# Design review: a minibinder against UPF0102 protein Dace_0903

The target is the bacterial UPF0102 protein Dace_0903.

Target sequence: MTQQRLTLGRWGEQQAADYLRRRLYRIVTCNYRCHYGEIDLIVRRGKTLAFVEVKTRKSRCYGTPQEAVTPRKQQQIIATAQHYLTTQQPSTQTVRFDVIAINVDGDKTQINHIVDAFELH

Starting binder: PPRRTLAELEQSSDPEMRRNARILRRLLRRARRGELSTSIHLQVQYIISLAQNGVPASEIRRLVERLRAQI

Modelled complex:
Amino acid sequence: MTQQRLTLGRWGEQQAADYLRRRLYRIVTCNYRCHYGEIDLIVRRGKTLAFVEVKTRKSRCYGTPQEAVTPRKQQQIIATAQHYLTTQQPSTQTVRFDVIAINVDGDKTQINHIVDAFELH
Amino acid sequence: PPRRTLAELEQSSDPEMRRNARILRRLLRRARRGELSTSIHLQVQYIISLAQNGVPASEIRRLVERLRAQI
Repeated sequence: MTQQRLTLGRWGEQQAADYLRRRLYRIVTCNYRCHYGEIDLIVRRGKTLAFVEVKTRKSRCYGTPQEAVTPRKQQQIIATAQHYLTTQQPSTQTVRFDVIAINVDGDKTQINHIVDAFELH
Repeated sequence: PPRRTLAELEQSSDPEMRRNARILRRLLRRARRGELSTSIHLQVQYIISLAQNGVPASEIRRLVERLRAQI
């Protein structure tokens, strides 16, 4: 009998997915991976397809929350999304890059959904 | 860095690649002017990158045709 361990990151992705479902997003794919990198969640609502990076942290005692995605990580996510769009050809017109920041402090969980956290240049 | 620029592809000895490159340049200009969806813009940039890095002209043509069908 095999027991699975939930990592903080895996648990955070599950929390983000549940949060998004409650807001009427449909989860299209989890953990989409290609040569350029990985996207944690790909979700849809209406004609919008969102590529979501999930960041999960314990405790706020580490000072200012780090919600930003580095330029290098942004480029990896954009390249991965480009691969997805070209190969899967989803029916969409609007593409968005979001961050979901999850902070866990004891029994309390706070979720901050940052819409349009970065964009294509 | 890419091996060839879009301008160099427009001057390729391969007529199929020259045609692909001209179509991609036109699409990129339209996308930058806001005339095409964000999805199409991202795909145009990706197909250009593939062409710049040596993907064969016939495959670029197929990708361009599939892309244009979305417009």

All structures and effects described here come from comparing computed models, and none is measured.

## Step 1: L42A+Q43T+Q45M+R66T

The binder's Leu42 sits in helix 3, against target Gln82, Leu85, Val95, Phe97 and Leu120, with a backbone hydrogen bond to Gln82. Gln43 rests on target Leu85 and Thr86, Gln45 on target Leu120, and Arg66, in helix 4, hydrogen-bonds to target Gln89.

The modelled interaction gets much weaker, with no reliable placement for the binder. Alanine probably leaves a hydrophobic patch uncovered, though any of the mutations could contribute. The starting design remains the running best.

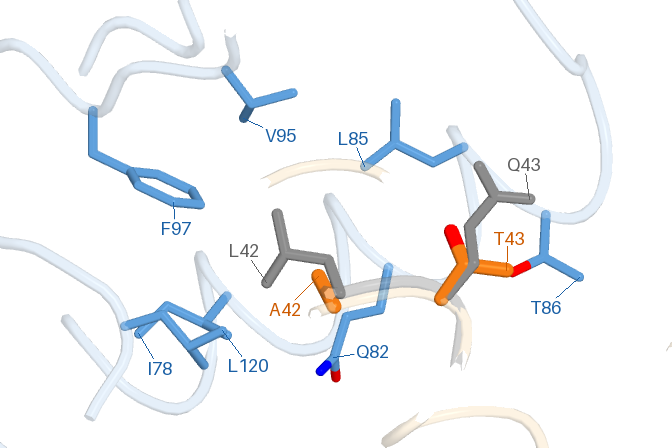
L42A and Q43T overlaid on the earlier pose, with old side chains gray, new ones orange, and target residues including Gln82, Leu85 and Phe97 blue. Dashes in these pictures mark polar contacts in a single prediction; a bond that most other predictions lack is treated as absent in the text.

## Step 2: S39N

Binder Ser39, early in helix 3, only grazes target Leu85, Thr92, Gln93 and Val95.

The predicted effect is positive, and S39N joins the running best. Asn39 packs on target Thr92, hydrogen-bonds to its backbone and forms a backbone-to-backbone bond with Gln93. Binder Thr38 trades its packing on target Val95 for hydrogen bonds to the Gln93 and Val95 backbones. An amide, able to both donate and accept hydrogen bonds, seems well matched to this exposed main chain.

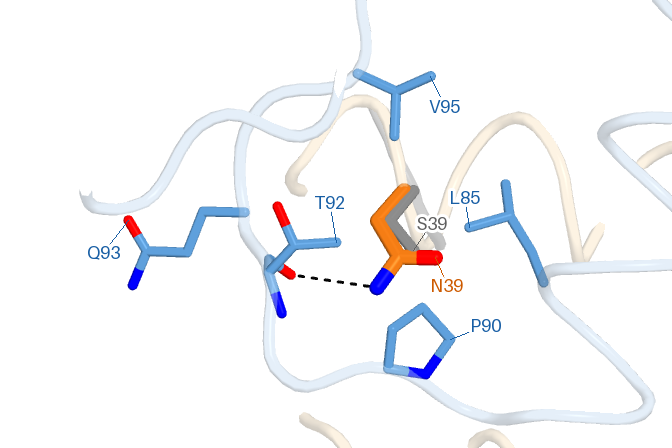
S39N beside target Thr92, Gln93 and Val95.

## Step 3: L42M+Y46F+L50F+Q70I

Binder Leu42 covers the hydrophobic patch, and Tyr46, a turn further along, lies against target Tyr36, Gln82, His83 and Thr86. Leu50 and Gln70 just brush target Tyr36 and Gln89, respectively.

This variant comes out far behind in the prediction and is dropped. It has no dependable pose, so the lost tyrosine hydroxyl cannot be separated from the added bulk at 50 or the other changes.

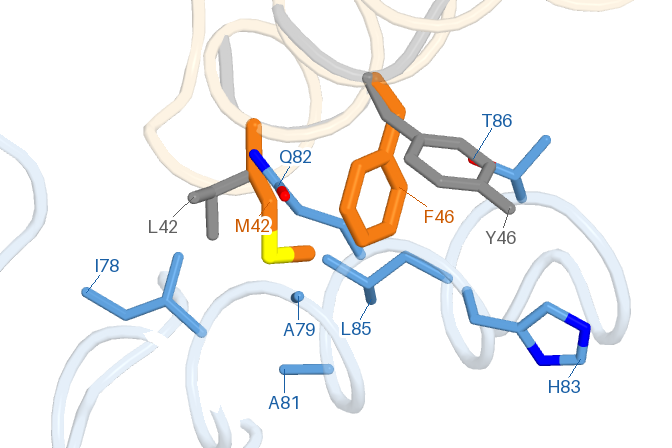
L42M and Y46F overlaid on the earlier pose, near target Gln82, His83, Leu85 and Thr86.

## Step 4: Q70R

Binder Gln70, near the end of helix 4, makes only glancing contact with target Gln89.

The modelled interaction gets stronger, and Q70R is carried forward. Arg70 hydrogen-bonds to target Gln89 and the Pro90 backbone, while binder Arg66 loses its bond to Gln89. Binder Asn39 gains a bond to the Pro90 backbone and shifts its packing from target Thr92 to Gln93 and Val95. The binder may settle better against this loop, though the gain cannot be assigned to any particular bond.

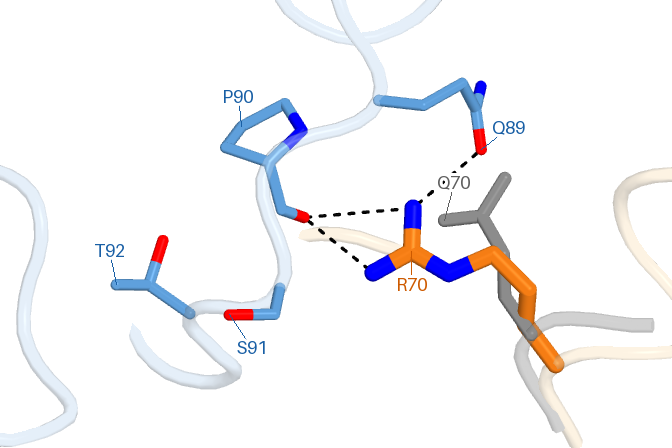
Q70R with target Gln89, Pro90, Ser91 and Thr92.

## Step 5: T38N+Q43L+Q45V+R66K

Binder Thr38 bonds to the backbones of target Gln93 and Val95, and Gln45 touches target Leu120. In the running best, Gln43 packs on target Leu85 and bonds to Gln89, while Arg66 bonds to the target's Thr86 backbone and leans on Gln89.

The predicted effect is strongly negative, leaving the pose uncertain, and the set is discarded. Disrupting several hydrogen bonds at once is a plausible cause, since leucine cannot replace the Gln43 amide and asparagine presents different geometry from threonine.

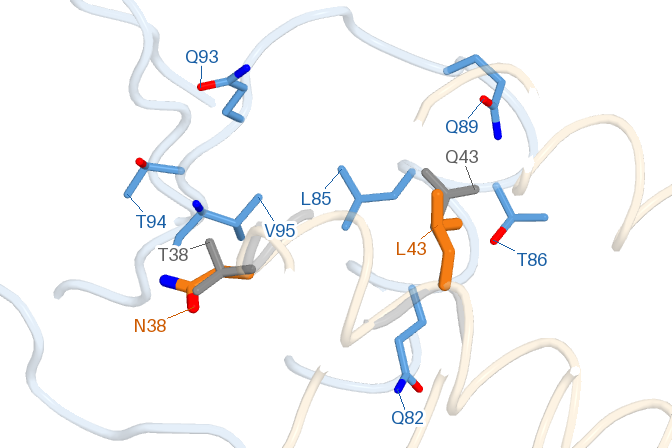
T38N and Q43L overlaid on the earlier pose, near target Leu85, Gln89, Gln93 and Val95.

## Step 6: N39E+L42Y+Y46F+L50K

Binder Asn39 bonds to the backbone of target Pro90, Thr92 and Gln93, and Leu42 occupies the hydrophobic patch. Tyr46 now shows a hydrogen bond to target Tyr36, which Leu50 grazes.

The combination falls far behind in the prediction and is not kept. No convincing pose emerges. Possible liabilities include glutamate's inability to donate a bond to backbone carbonyls and a bulky ring at 42.

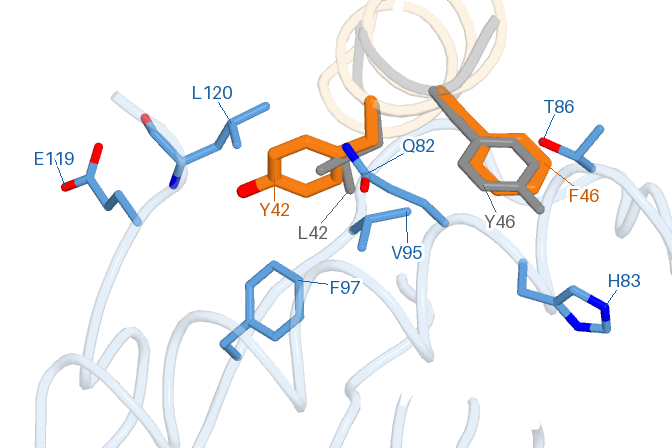
L42Y and Y46F overlaid on the earlier pose, near target Gln82, His83, Val95 and Phe97.

## Step 7: A21V+T38S+N39V+R70Q

Binder Ala21, in helix 2, has no lasting target contact. Thr38, Asn39 and Arg70 all hydrogen-bond along the target's Gln89–Val95 stretch.

A much weaker modelled interaction results, with no trustworthy pose, so the running best stands. Valine removes the amide at 39 and R70Q undoes an earlier gain. Both may matter, but neither is tested alone here.

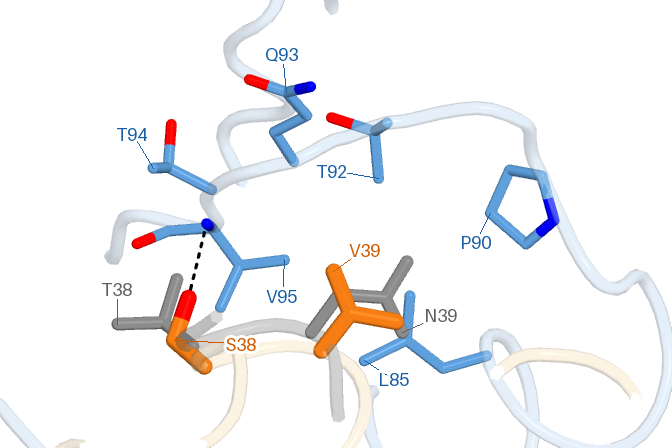
N39V and T38S near target Pro90, Thr92, Gln93 and Val95.

## Step 8: L42F

Binder Leu42 packs among target Gln82, Leu85, Val95, Phe97 and Leu120, and its backbone bonds to Gln82.

The predicted effect is large and negative, and leucine stays. Phe42 still touches the hydrophobic residues but loses both the packing and the hydrogen bond with target Gln82. The rigid ring probably keeps helix 3 from seating closely.

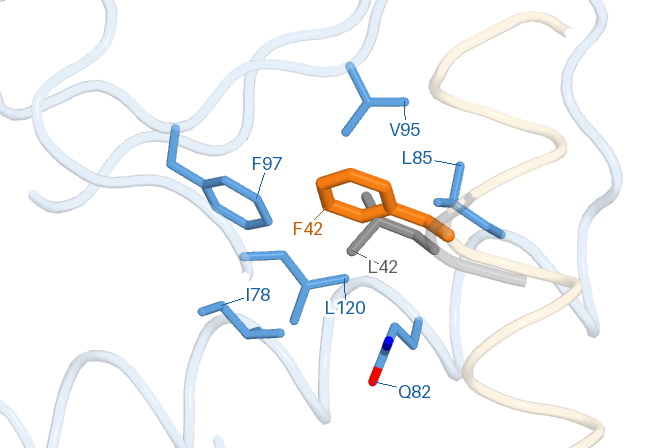
L42F among target Gln82, Leu85, Val95, Phe97 and Leu120.

## Step 9: L42I

This mutation replaces the same binder leucine, which spans the patch from target Gln82 to Phe97, with its isomer.

Isoleucine comes out far behind in the prediction and is rejected. It keeps most of the packing but loses contact with target Phe97 and the backbone bond to Gln82. Size and hydrophobicity hardly change, so shape is the likely cause: isoleucine branches right next to the backbone.

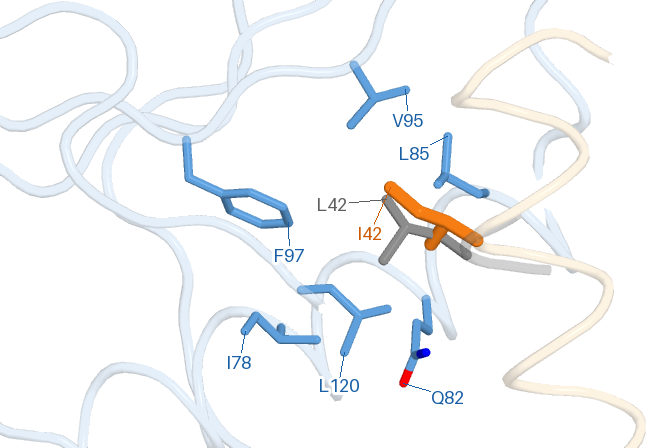
L42I with target Gln82, Leu85, Val95 and Phe97.

## Step 10: N39V+Q43S+Q45D+R70N

Binder Asn39, Gln43 and Arg70 supply hydrogen bonds to the target loop around Gln89 and Pro90, while Gln45 lies on target Leu120.

The modelled interaction weakens sharply, and the variant, lacking a credible pose, is set aside. Nonpolar or shorter replacements may break the loop contacts, and aspartate puts a charge beside a hydrophobic residue.

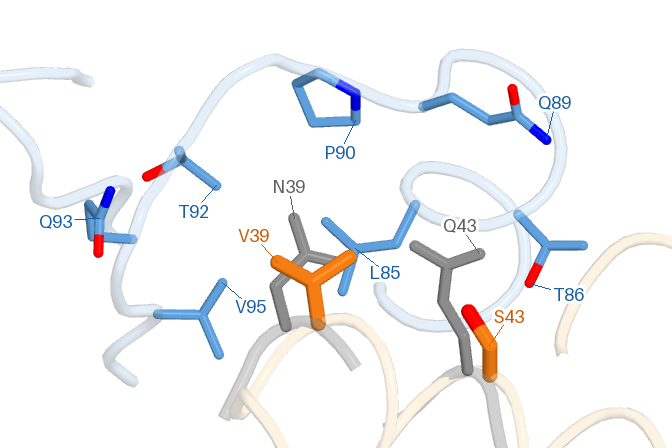
N39V and Q43S near target Leu85, Gln89, Pro90 and Gln93.

## Step 11: S37H

Binder Ser37, in the loop just before helix 3, rests against target Gln93.

The predicted effect is neutral, so serine is retained. His37 makes the same contact, and binder Asn39 loses its packing on target Val95. This position appears to have room for a larger side chain without gaining from it.

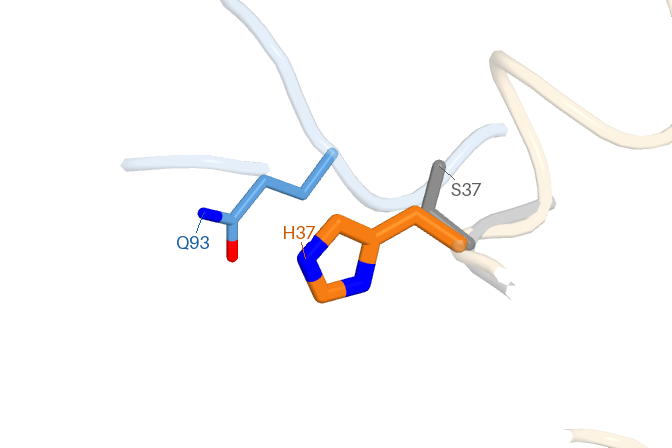
S37H next to target Gln93.

## Step 12: R70I

Binder Arg70 hydrogen-bonds to target Gln89 and the Pro90 backbone.

The variant comes out about level in the prediction, and the running best keeps arginine. Ile70 merely skims target Gln89, and binder Asn39 loses its Pro90 bond and Val95 packing while regaining Thr92. Arginine's hydrogen bonds therefore look dispensable, and the contacts do not explain why isoleucine does as well.

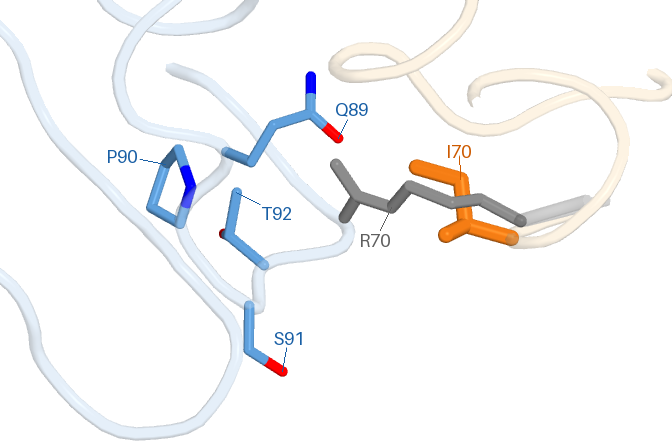
R70I beside target Gln89 and Pro90.

## Step 13: S37K+L42F+Q45L+R66N

Binder Ser37 touches target Gln93, Leu42 the hydrophobic patch, Gln45 target Leu120, and Arg66 target Thr86 and Gln89.

With a strongly negative predicted effect and no settled pose, the set is dropped. L42F is costly on its own and could account for this result. The accompanying mutations do not rescue it.

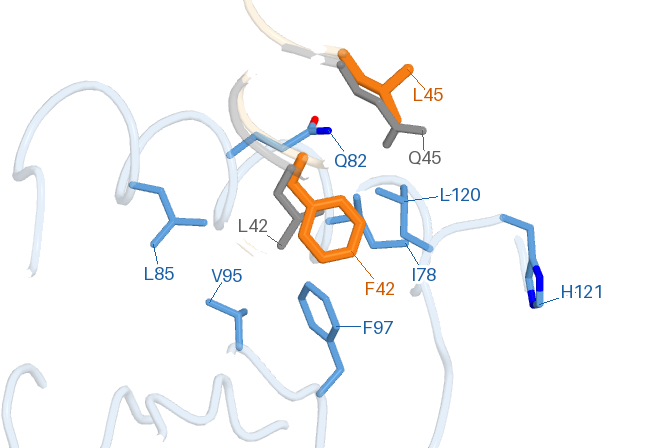
L42F and Q45L overlaid on the earlier pose, near target Val95, Phe97, Leu120 and His121.

## Step 14: N39L

Binder Asn39 bonds to the backbones of target Pro90, Thr92 and Gln93, and packs on Gln93 and Val95.

The modelled interaction becomes far weaker, and asparagine stays. The binder can no longer be placed with confidence. Leucine is similar in size and branching but has no polar group, which suggests that this site needs hydrogen bonding more than bulk.

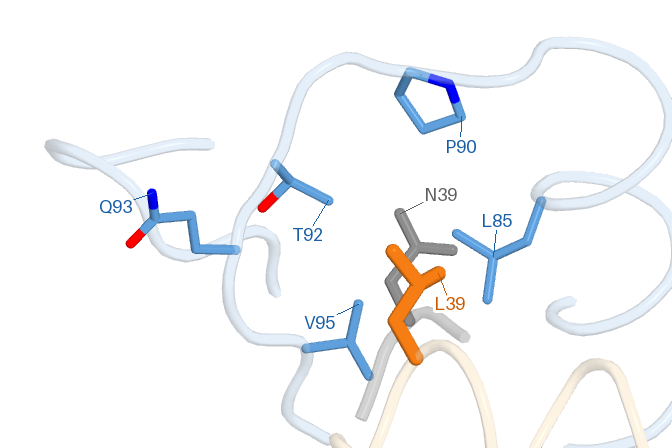
N39L near target Pro90, Thr92, Gln93 and Val95.

## Step 15: N39I+L42S+R66N+R70Y

Binder Asn39 holds the target's loop backbone and Leu42 covers the hydrophobic patch. Arg66 and Arg70 reach target Thr86, Gln89 and Pro90.

The prediction puts this variant far behind, with its pose unresolved, and it is discarded. A hydrophobic residue at the polar site and a small polar one at the hydrophobic site are both likely mismatches, though neither is isolated.

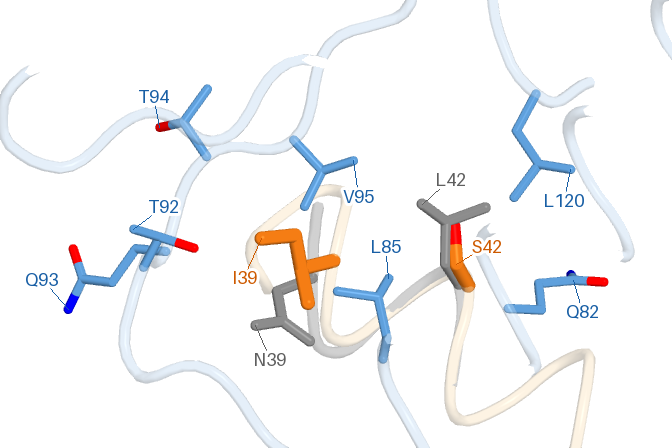
L42S and N39I overlaid on the earlier pose, near target Leu85, Thr92, Gln93 and Val95.

## Step 16: T38V

Binder Thr38, at the start of helix 3, hydrogen-bonds to the backbones of target Gln93 and Val95.

The predicted effect is heavily negative, so threonine is kept. Val38 packs on target Val95 but makes none of those bonds. Binder Leu42 also loses its bond to target Gln82, and Gln45 leaves target Leu120 to bond with Gln82. Because valine is essentially threonine with a methyl in place of the hydroxyl, the hydroxyl is probably what counts.

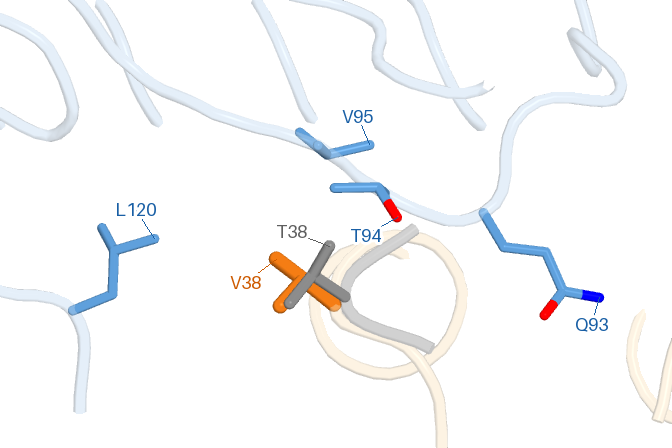
T38V with target Gln93, Thr94 and Val95.

## Step 17: Y46K

Binder Tyr46 packs against target Tyr36, Gln82, His83 and Thr86, and hydrogen-bonds to Tyr36.

Lysine leaves the modelled interaction much weaker and is not adopted. The binder takes a different pose, in which Lys46 has no persistent target contact. The broad ring likely helps fix the binder's orientation in a way that a thin, charged chain cannot.

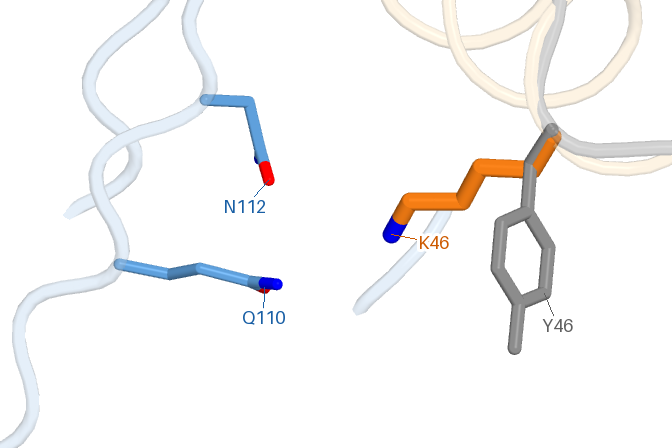
Y46K with the two binders superimposed, near target Gln110 and Asn112.

## Step 18: S37K+N39D+L42S+Y46K

Binder Ser37 and Asn39 meet the target around Gln93, while Leu42 and Tyr46 both pack against the target helix bearing Gln82.

This set lands far behind in the prediction, without a reliable pose, and the running best is unchanged. Y46K alone could explain that. Serine at 42 and a negative charge near backbone carbonyls may add to the cost.

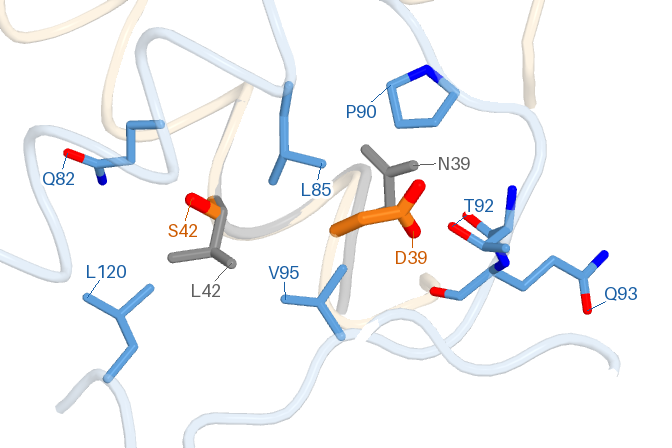
L42S and N39D overlaid on the earlier pose, near target Leu85, Pro90, Thr92 and Val95.

## Step 19: P1Q+T38S+L42M+V55A

Binder Pro1 and Val55 lie in loops with no regular target contact. Thr38 bonds to the backbones of target Gln93 and Val95, and Leu42 fills the hydrophobic patch.

The variant comes out ahead in the prediction and becomes the running best. Ser38 preserves threonine's hydrogen bonds. Met42 keeps the backbone bond to target Gln82 and packs on Gln82, Leu85, Val95 and Phe97, though no longer on Leu120. Gln1 and Ala55 remain out of contact.

Methionine's flexibility may suit the patch, but the contacts do not explain the gain, and no single mutation can be credited. T38S and L42M are at least tolerated here, although each also appears in an earlier set that fares poorly.

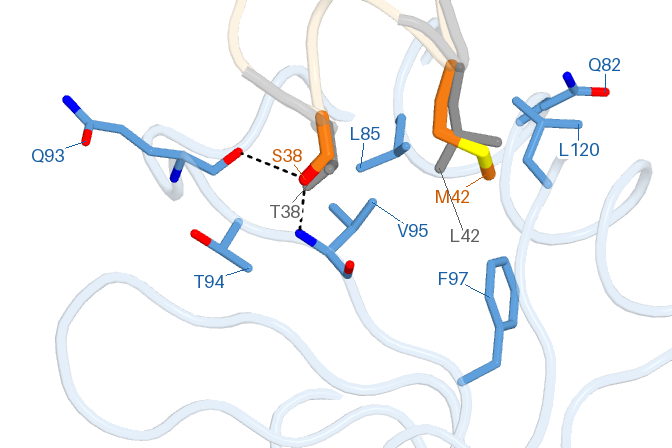
L42M and T38S with target Gln82, Leu85, Gln93, Val95 and Phe97.

## The final design

The best design overall carries P1Q+T38S+S39N+L42M+V55A+Q70R. Its modelled interaction is much stronger than that of the starting binder, and its interface is predicted with confidence.

Final binder: QPRRTLAELEQSSDPEMRRNARILRRLLRRARRGELSSNIHMQVQYIISLAQNGAPASEIRRLVERLRARI

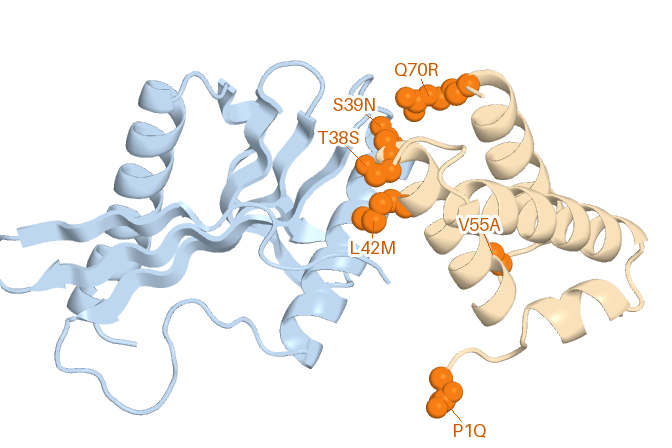
The whole final complex, with the target pale blue, the binder pale orange, and side chains that differ from the start as orange spheres.

## What the predictions favor for this target

Binder positions 38, 39, 42 and 46 carry the modelled interface. The predictions favor serine or threonine at 38 and asparagine at 39, hydrogen-bonding to the target backbone between Pro90 and Val95. At 42 they favor leucine or methionine, which cover target Leu85, Val95 and Phe97 while allowing the backbone bond to Gln82. At 46 they favor keeping tyrosine against target Tyr36, Gln82, His83 and Thr86.

The edges look more permissive: binder position 37 accepts serine or histidine, and 70 does about equally well with arginine or isoleucine. Binder Gln43, Gln45 and Arg66 also touch the target, but are never mutated alone, so their individual importance is unknown.

The predictions argue against hydrophobic replacements at 38 and 39, aromatic or beta-branched residues at 42, and lysine at 46. Even a near match in size can be costly if it loses a polar group or branches in a different place.